Designing a nanobody against PdxT

The target is the bacterial pyridoxal 5'-phosphate synthase subunit PdxT: MRKFSDRTVGILALQGDYERHQRQLEAVGAKCRLVRLPQDLKDIDSIIIPGGESTTMDILLDRFKLREPLTKFAQSAPVFGTCAGMVMLAHGIKDNLSKVTPLGLLDIDVIRNGYGRQVHSFEDTVTADLGDGEITVDATFIRAPKITRLGSEVTVLASYLGDPVLVRQDNLLSSSFHAELSDDTRLLEYFLGKVAAYKSGSTCSTNA

The starting nanobody, numbered sequentially along its chain, is: EVQLVESGGGLVQAGGSLRLSCVASGIPVSENAKAWYRQPPGNERDWVATIAGDVTVYADSVKGRFTVSRDNAKNTLYLQMNSLEPEDTATYYCWDDWNDIWGQGTLVTVSS

Predicted starting complex, target first:
């Protein structure tokens, strides 16, 4: 399948397991580039920030001088943050004892241990409203963050037991769960097709 | 009951080496990010090094001299400190990120 063969999608490869994201990109025909240094941003048109250890990603962003270039890139280019990627996109982190500095781009606040420290992982289904109807996806929550505050420009695309778990703000998409652990590419296709088609300066985004 | 207990601190001459241990209980040492911090006398705690999965990261002040490792069979995190300088004098702490648990600390004194 060559649906997205004209896309080169970065994956922030500082820490964490990003192989499943590579498999999904391959399945939809998109090119994949691992991003570790600022120059890696020049050849991509969108980026995925995978799950992992947000405290280590935070340190490595500064170590490799990626924080400012990535923040600038993410102001207009499509970004999909999953799990720890949501934490990194957030405006603020409640009870931030680890001193993680998020990028501050997505107008949400999060708590890192949202489903409890004793609950390491669980699986369930999540129903998402992507604008063209609802889809139900398999969602794996692995030490997932919980959103504690939503800004007015943030659209909730899916909730789980009353908690927002998939949100969008303009060019930014973020989930608290992992969708890449299954063969279902529909959420990735939404990102590459609909979120990546977002253009700064459209009538829908003039207040940004 | 997650606990971290540091040991191996002591007095060492400048240029010497020392290995600190952090024994974890109630959690595998390989689980979550672990870090070493140090608190010089009269100062705040400073980050020294982090290990998360297969990734290790060091503060610039210790890079090339200090090495973090772990022994999963002993459930122990290590900090190997080489080429010690008087500025390395501090109480060293082990930290578990997920549980936000600190050890009691172990004092390292580097004499000139």
């Amino acid at each position: 399948m060559r649906k997205f063969s004209d896309r080169t999608v970065g994956i922030l490869a500082l820490q964490g397991d990003y192989e499943r994201h590579q498999r999904q990109l391959e399945a939809v025909g998109a090119k994949c580039r691992l991003v570790r240094l600022p120059q890696d941003l020049k050849d991509i048109d969108s980026i995925i920030i995978p799950g992992g250890e947000s405290t280590t990603m935070d340190i490595l962003l500064d170590r490799f001088k990626l924080r400012e270039p990535l923040t600038k890139f993410a102001q207009s280019a499509p970004v999909f943050g999953t799990c720890a990627g949501m934490v990194m996109l957030a405006h603020g982190i409640k009870d931030n004892l680890s001193k993680v500095t998020p990028l501050g781009l997505l107008d949400i606040d999060v708590i890192r241990n949202g489903y409890g420290r004793q609950v390491h992982s669980f699986e369930d289904t999540v129903t998402a409203d992507l604008g063209d109807g609802e889809i139900t996806v398999d969602a794996t929550f692995i030490r997932a963050p919980k959103i504690t505050r939503l800004g007015s420009e943030v659209t909730v695309l899916a909730s789980y037991l009353g908690d927002p778990v998939l949100v969008r703000q303009d060019n930014l998409l973020s989930s608290s769960f992992h969708a890449e652990l299954s063969d279902d590419t529909r959420l990735l296709e939404y990102f590459l097709g609909k979120v990546a088609a977002y253009k700064s300066g459209s009538t829908c985004s003039t207040n940004a | 009951e997650v606990q971290l207990v540091e040991s191996g601190g002591g007095l060492v001459q400048a240029g010497g080496s020392l290995r600190l241990s952090c024994v974890a209980s109630g959690i595998p040492v390989s689980e979550n990010a672990k870090a070493w911090y140090r608190q010089p006398p009269g100062n705040e705690r400073d980050w020294v090094a982090t290990i998360a999965g297969d990734v290790t990261v060091y503060a610039d002040s210790v890079k090339g001299r200090f090495t973090v490792s772990r022994d999963n069979a002993k459930n122990t995190l290590y900090l190997q400190m080489n080429s010690l300088e008087p500025e390395d004098t501090a109480t060293y702490y082990c930290w578990d990120d997920w549980n936000d648990i600190w050890g009691q600390g172990t004092l390292v004194t580097v004499s000139s």

All structures and binding outcomes here come from computed predictions, not from measurements.

What does D97Y do to the starting design? Binder D97, in CDR3, forms a salt bridge with target R112 and hydrogen-bonds to target T55, but lies near the like charge of target E53. The result is a large predicted loss, with no reliable binding pose. Tyrosine removes the possible repulsion, but giving up the salt bridge and adding a bulky ring probably cost more.

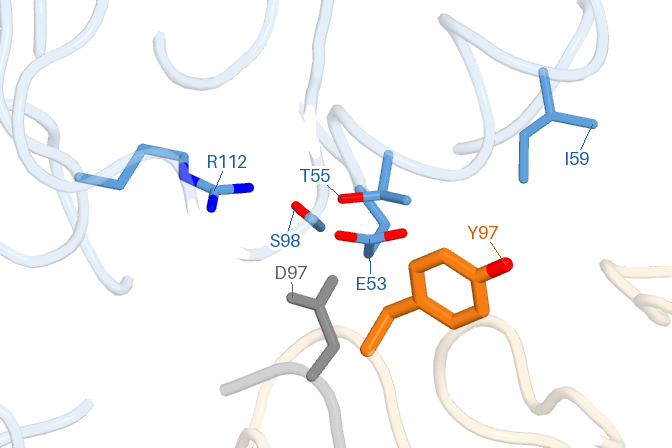
D97Y is shown near target E53, T55 and R112, with the old side chain gray, the new one orange and target residues blue. Only one of the repeated predictions is pictured each time, with dashes for its possible hydrogen bonds; the text counts only contacts that most of the models share.

How does E31I fare in CDR1, where the binder's glutamate hydrogen-bonds to target H120? Predicted affinity decreases, and the variant cannot be placed with confidence. Isoleucine's side chain cannot hydrogen-bond, which may explain the loss. The starting design remains the running best.

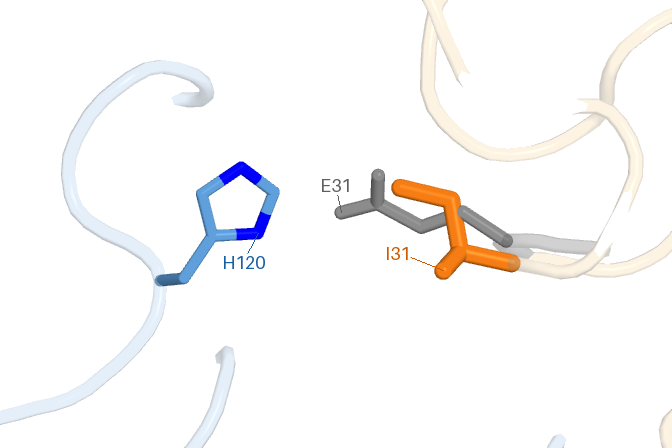
E31I is shown near target H120, with the variant laid onto the earlier pose.

What happens when V29I, N32H and D100E are combined? In the binder's CDR1, V29 has no lasting target contact and N32 hydrogen-bonds to target R143; in CDR3, D100 only grazes target L97 and R117. A large predicted gain makes this variant the running best.

Binder I29 still has no steady partner, while H32 hydrogen-bonds to and rests against target E53. Binder E100 lies against target N113 and makes a backbone hydrogen bond with R117. The pose shifts too: binder A33 now packs against target T55, and framework residues Y37 and W47 meet target L97 and K99 respectively, while some packing on target I59 and L60 is lost. The longer side chains at 32 and 100 may reach their partners more easily, but no single mutation can be credited.

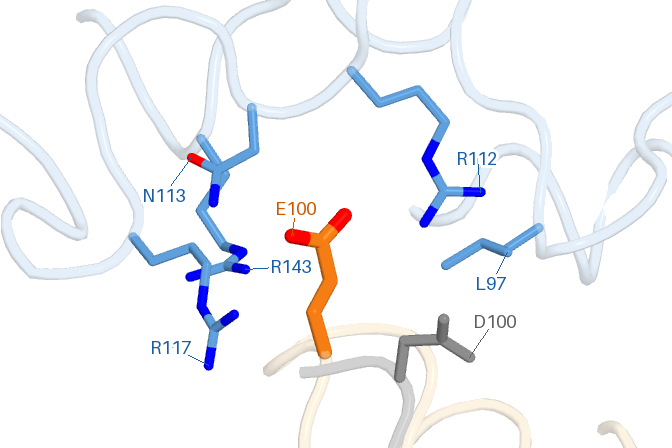
D100E is shown with target L97, R112, N113, R117 and R143.

What follows from A33P? This CDR1 alanine sits against target T55 and makes a backbone hydrogen bond with target E53. The mutation is predicted to improve binding and is carried forward. Proline gives up the hydrogen bond but packs against both residues. Its compact ring probably fits the space and may also stiffen the loop.

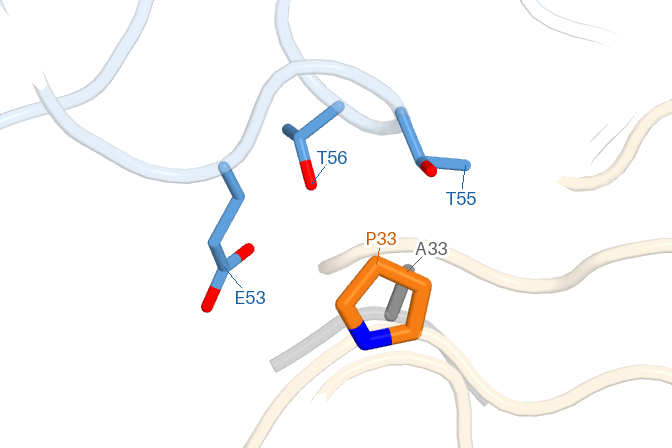
A33P is shown beside target E53, T55 and T56.

And if that proline, nestled against target E53 and T55, is replaced through P33F? The variant is far inferior by the score and has no dependable pose. Phenylalanine is probably too large for this spot, and it also releases proline's restraint on the backbone.

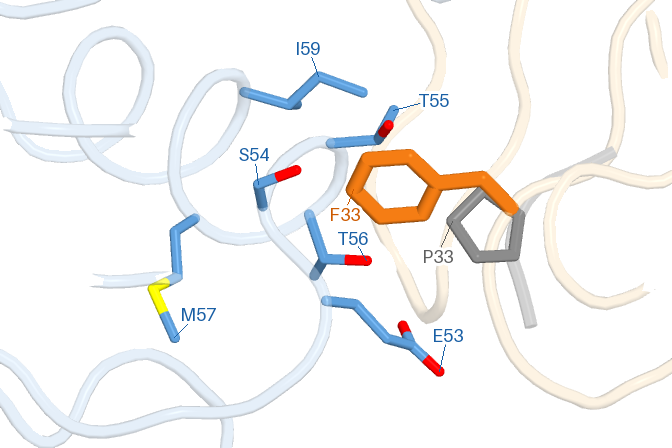
P33F is shown near target E53, T55 and T56, overlaid on the earlier pose.

What is the effect of G53L in CDR2, where the binder's glycine makes no consistent target contact? Predicted affinity increases, and this variant becomes the running best. The leucine packs against T56 in a helix of the target. It likely adds nonpolar contact where glycine has no side chain to offer.

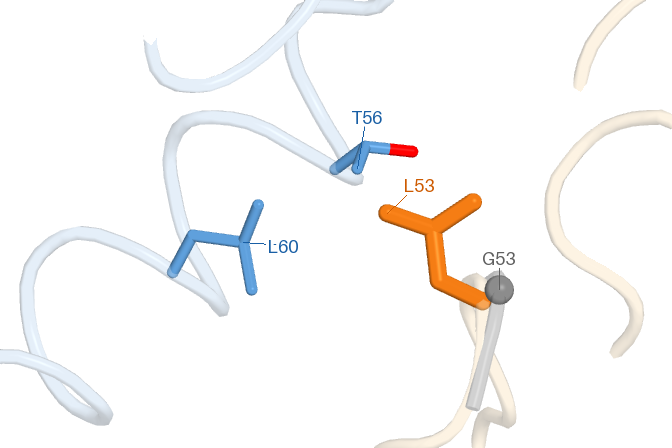
G53L is shown with target T56 and L60.

How do H32N, A52P and E100Y work together? Binder H32 hydrogen-bonds to target E53, and A52 in CDR2 rests on target T56. In the running best, binder E100 forms salt bridges with target R112 and R117 and a hydrogen bond with N113. The combination is computed to be highly unfavorable, and no credible pose emerges. Losing the charge beside the arginines is a plausible cause, although the other mutations could matter as much.

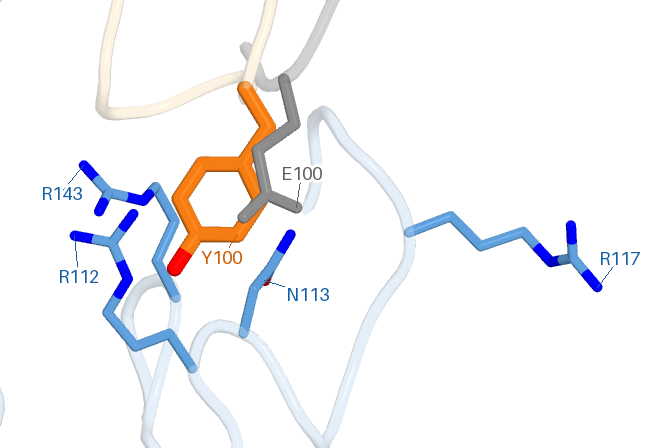
E100Y is shown with target R112, N113, R117 and R143.

What about P33E, A52G and L53W? Binder P33 touches target E53 and T55, while A52 and L53 both lean on target T56. Predicted affinity drops sharply, leaving the binding mode uncertain. The new glutamate could repel target E53, glycine removes packing and tryptophan may crowd the helix, but this variant cannot separate those effects.

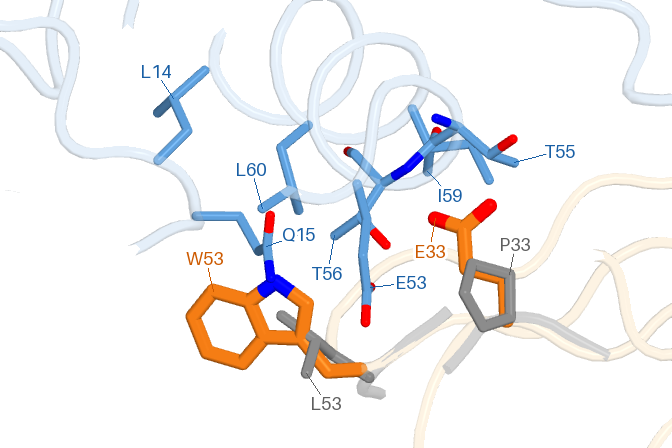
P33E and L53W are shown near target E53, T55 and T56, superimposed on the earlier pose.

Where do L53Y, V55F and I101N lead? In CDR2, binder L53 contacts target T56, and V55 lies against target I59 and R63. In CDR3, I101 just brushes target Q118. Together the mutations are predicted to impair binding severely, and no pose is well supported. The aromatic rings may be too bulky against the helix, though a cost from I101N cannot be excluded.

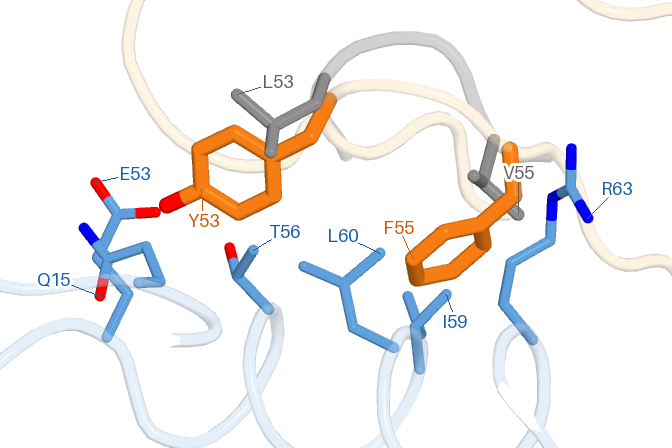
V55F and L53Y are shown near target T56, I59 and R63, laid onto the earlier pose.

What comes of H32N and E100Y alongside D97E? Binder H32 engages target E53, E100 pairs with target R112 and R117, and D97 bonds to target T55, S98 and R112. The outcome is a large predicted loss.

Binder E97 keeps the hydrogen bonds to target T55 and S98 and the salt bridge with R112, but not the backbone hydrogen bond. Binder N32 hardly reaches target E53, and Y100 exchanges its polar contacts for packing against target L97. Since position 97 retains most of its bonds, suspicion falls on H32N and E100Y, though neither is tested alone.

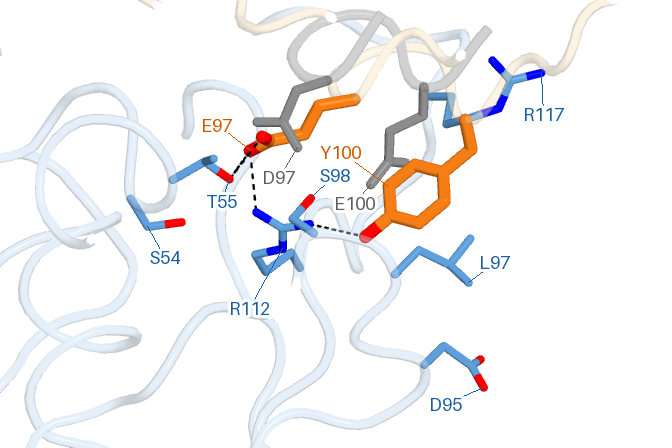
D97E and E100Y are shown with target T55, L97, S98, R112 and R117.

How does the binder respond to T50Y, A52T and D97T? Its CDR2 residues T50 and A52 rest on target I59 and T56 respectively, and D97 holds the salt bridge to target R112. By the score this variant is much inferior, and its placement is unresolved. Threonine at 97 lacks the charge, and the larger CDR2 residues may crowd the helix; either could be enough.

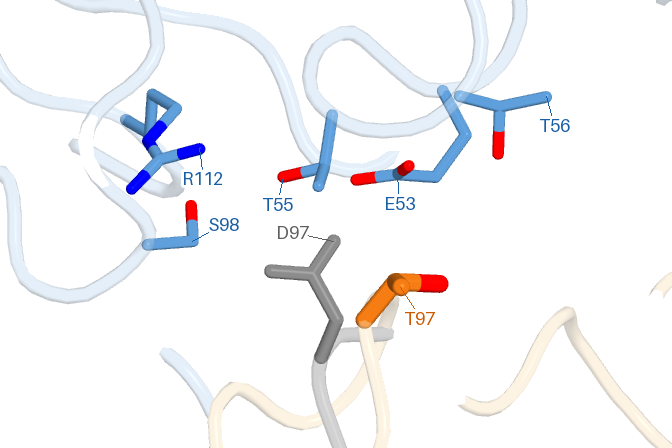
D97T is shown with target T55, S98 and R112.

What does A52G do alone, removing the methyl group that meets target T56? Predicted affinity falls steeply. The glycine only skims target Q15, and the pose moves. Binder P33 slides from target T55 to T56, H32 stops packing against target E53, and Y37 loses its hydrogen bond to target L97. New contacts, including a salt bridge from binder E44 to target K99, do not compensate. The alanine probably helps seat the binder, both by packing and by limiting loop flexibility.

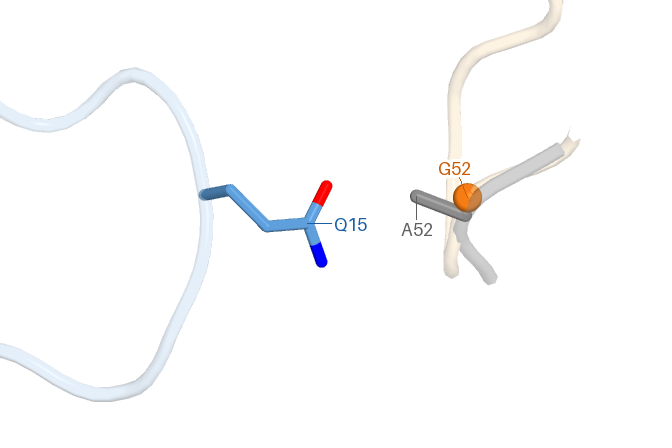
A52G is shown near target Q15, with the old binder laid onto the new pose.

What results from H32R, W98D and E100T? Binder H32 bonds to target E53, W98 in CDR3 packs against target E53 and R143, and E100 pairs with target R112 and R117. The set is computed to be strongly unfavorable, with no trustworthy pose. Although arginine could in principle pair with target E53, the variant gives up a broad aromatic surface and the acid at 100. The individual costs are unknown.

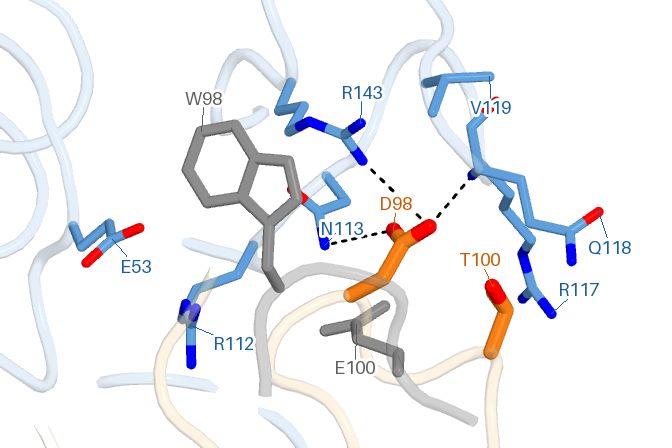
W98D and E100T are shown with target E53, R112, R117 and R143.

How does P33N compare, putting an amide where proline packs against target E53 and T55? It brings a large predicted loss. Yet the asparagine hydrogen-bonds to target E53 and T56 and still touches T55. Elsewhere, binder E100 loses its salt bridge with target R112, W95 leaves target L97, and V55 moves from target I59 to L60. Proline's compact, rigid shape may keep the wider interface aligned, which local hydrogen bonds apparently cannot replace.

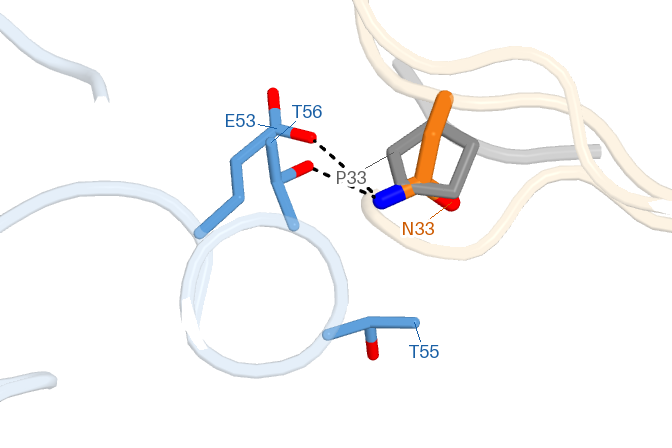
P33N is shown with target E53, T55 and T56.

What does A52W do where the binder's alanine meets target T56? It is predicted to impair binding greatly, and no convincing pose is found. Tryptophan probably cannot fit. With glycine also scoring poorly, this position seems to suit a small side chain better than a large one or none.

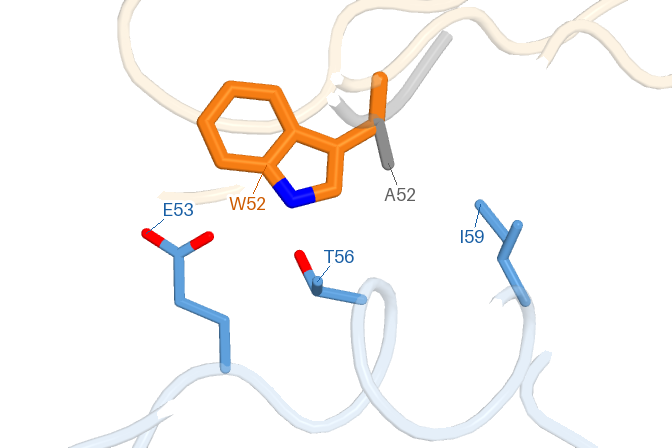
A52W is shown with target E53, T56 and I59.

What happens with D97L, which replaces the binder's link to target T55, S98 and R112? Predicted affinity decreases sharply, and the pose is again uncertain. Leucine is roughly aspartate's shape but offers neither charge nor side-chain hydrogen bonds, suggesting that this site needs polar chemistry as well as fit.

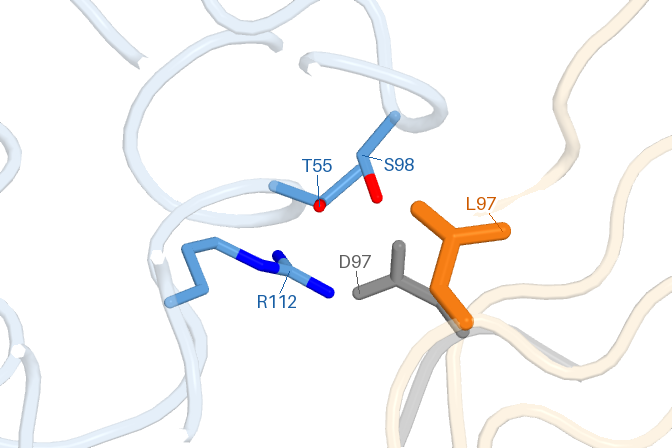
D97L is shown near target T55, S98 and R112, overlaid on the earlier pose.

The best design overall carries V29I, N32H, A33P, G53L and D100E. It has a confidently predicted interface and is far superior to the start by the score. Its sequence is: EVQLVESGGGLVQAGGSLRLSCVASGIPISEHPKAWYRQPPGNERDWVATIALDVTVYADSVKGRFTVSRDNAKNTLYLQMNSLEPEDTATYYCWDDWNEIWGQGTLVTVSS

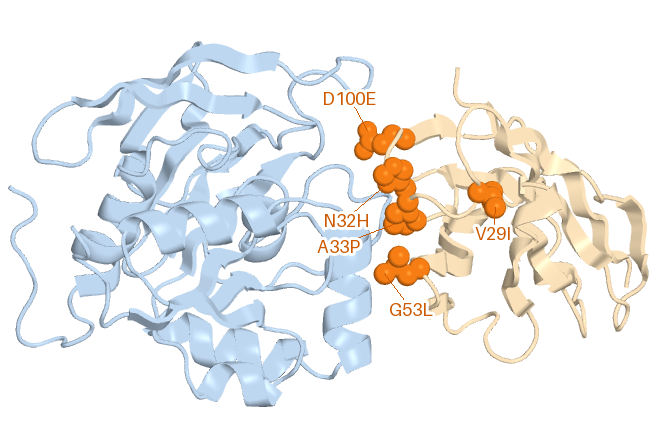
The final complex is shown with the target pale blue, the binder pale orange and the side chains that differ from the start as orange spheres.

The predictions favor a binder whose CDR3 presents acids to the target's arginine-bearing loop: aspartate at 97 for R112, T55 and S98, and glutamate at 100 for R112, N113 and R117. Between them, binder W98 lies against target E53 and R143, while histidine at binder position 32 bonds to target E53. Support for positions 32, 98 and 100 comes only from contacts and combined mutations. Binder Y37, W47 and W95 add contacts around target L97 and K99.

Along the target helix from T55 to R63, the predictions favor compact, mostly nonpolar binder residues: proline at 33, alanine at 52 and leucine at 53, with T50, V55 and V57 covering target I59. They argue against removing the charge at 97, placing large rings at 33 or 52, trimming 52 to glycine, or trading proline's fit at 33 for extra hydrogen bonds.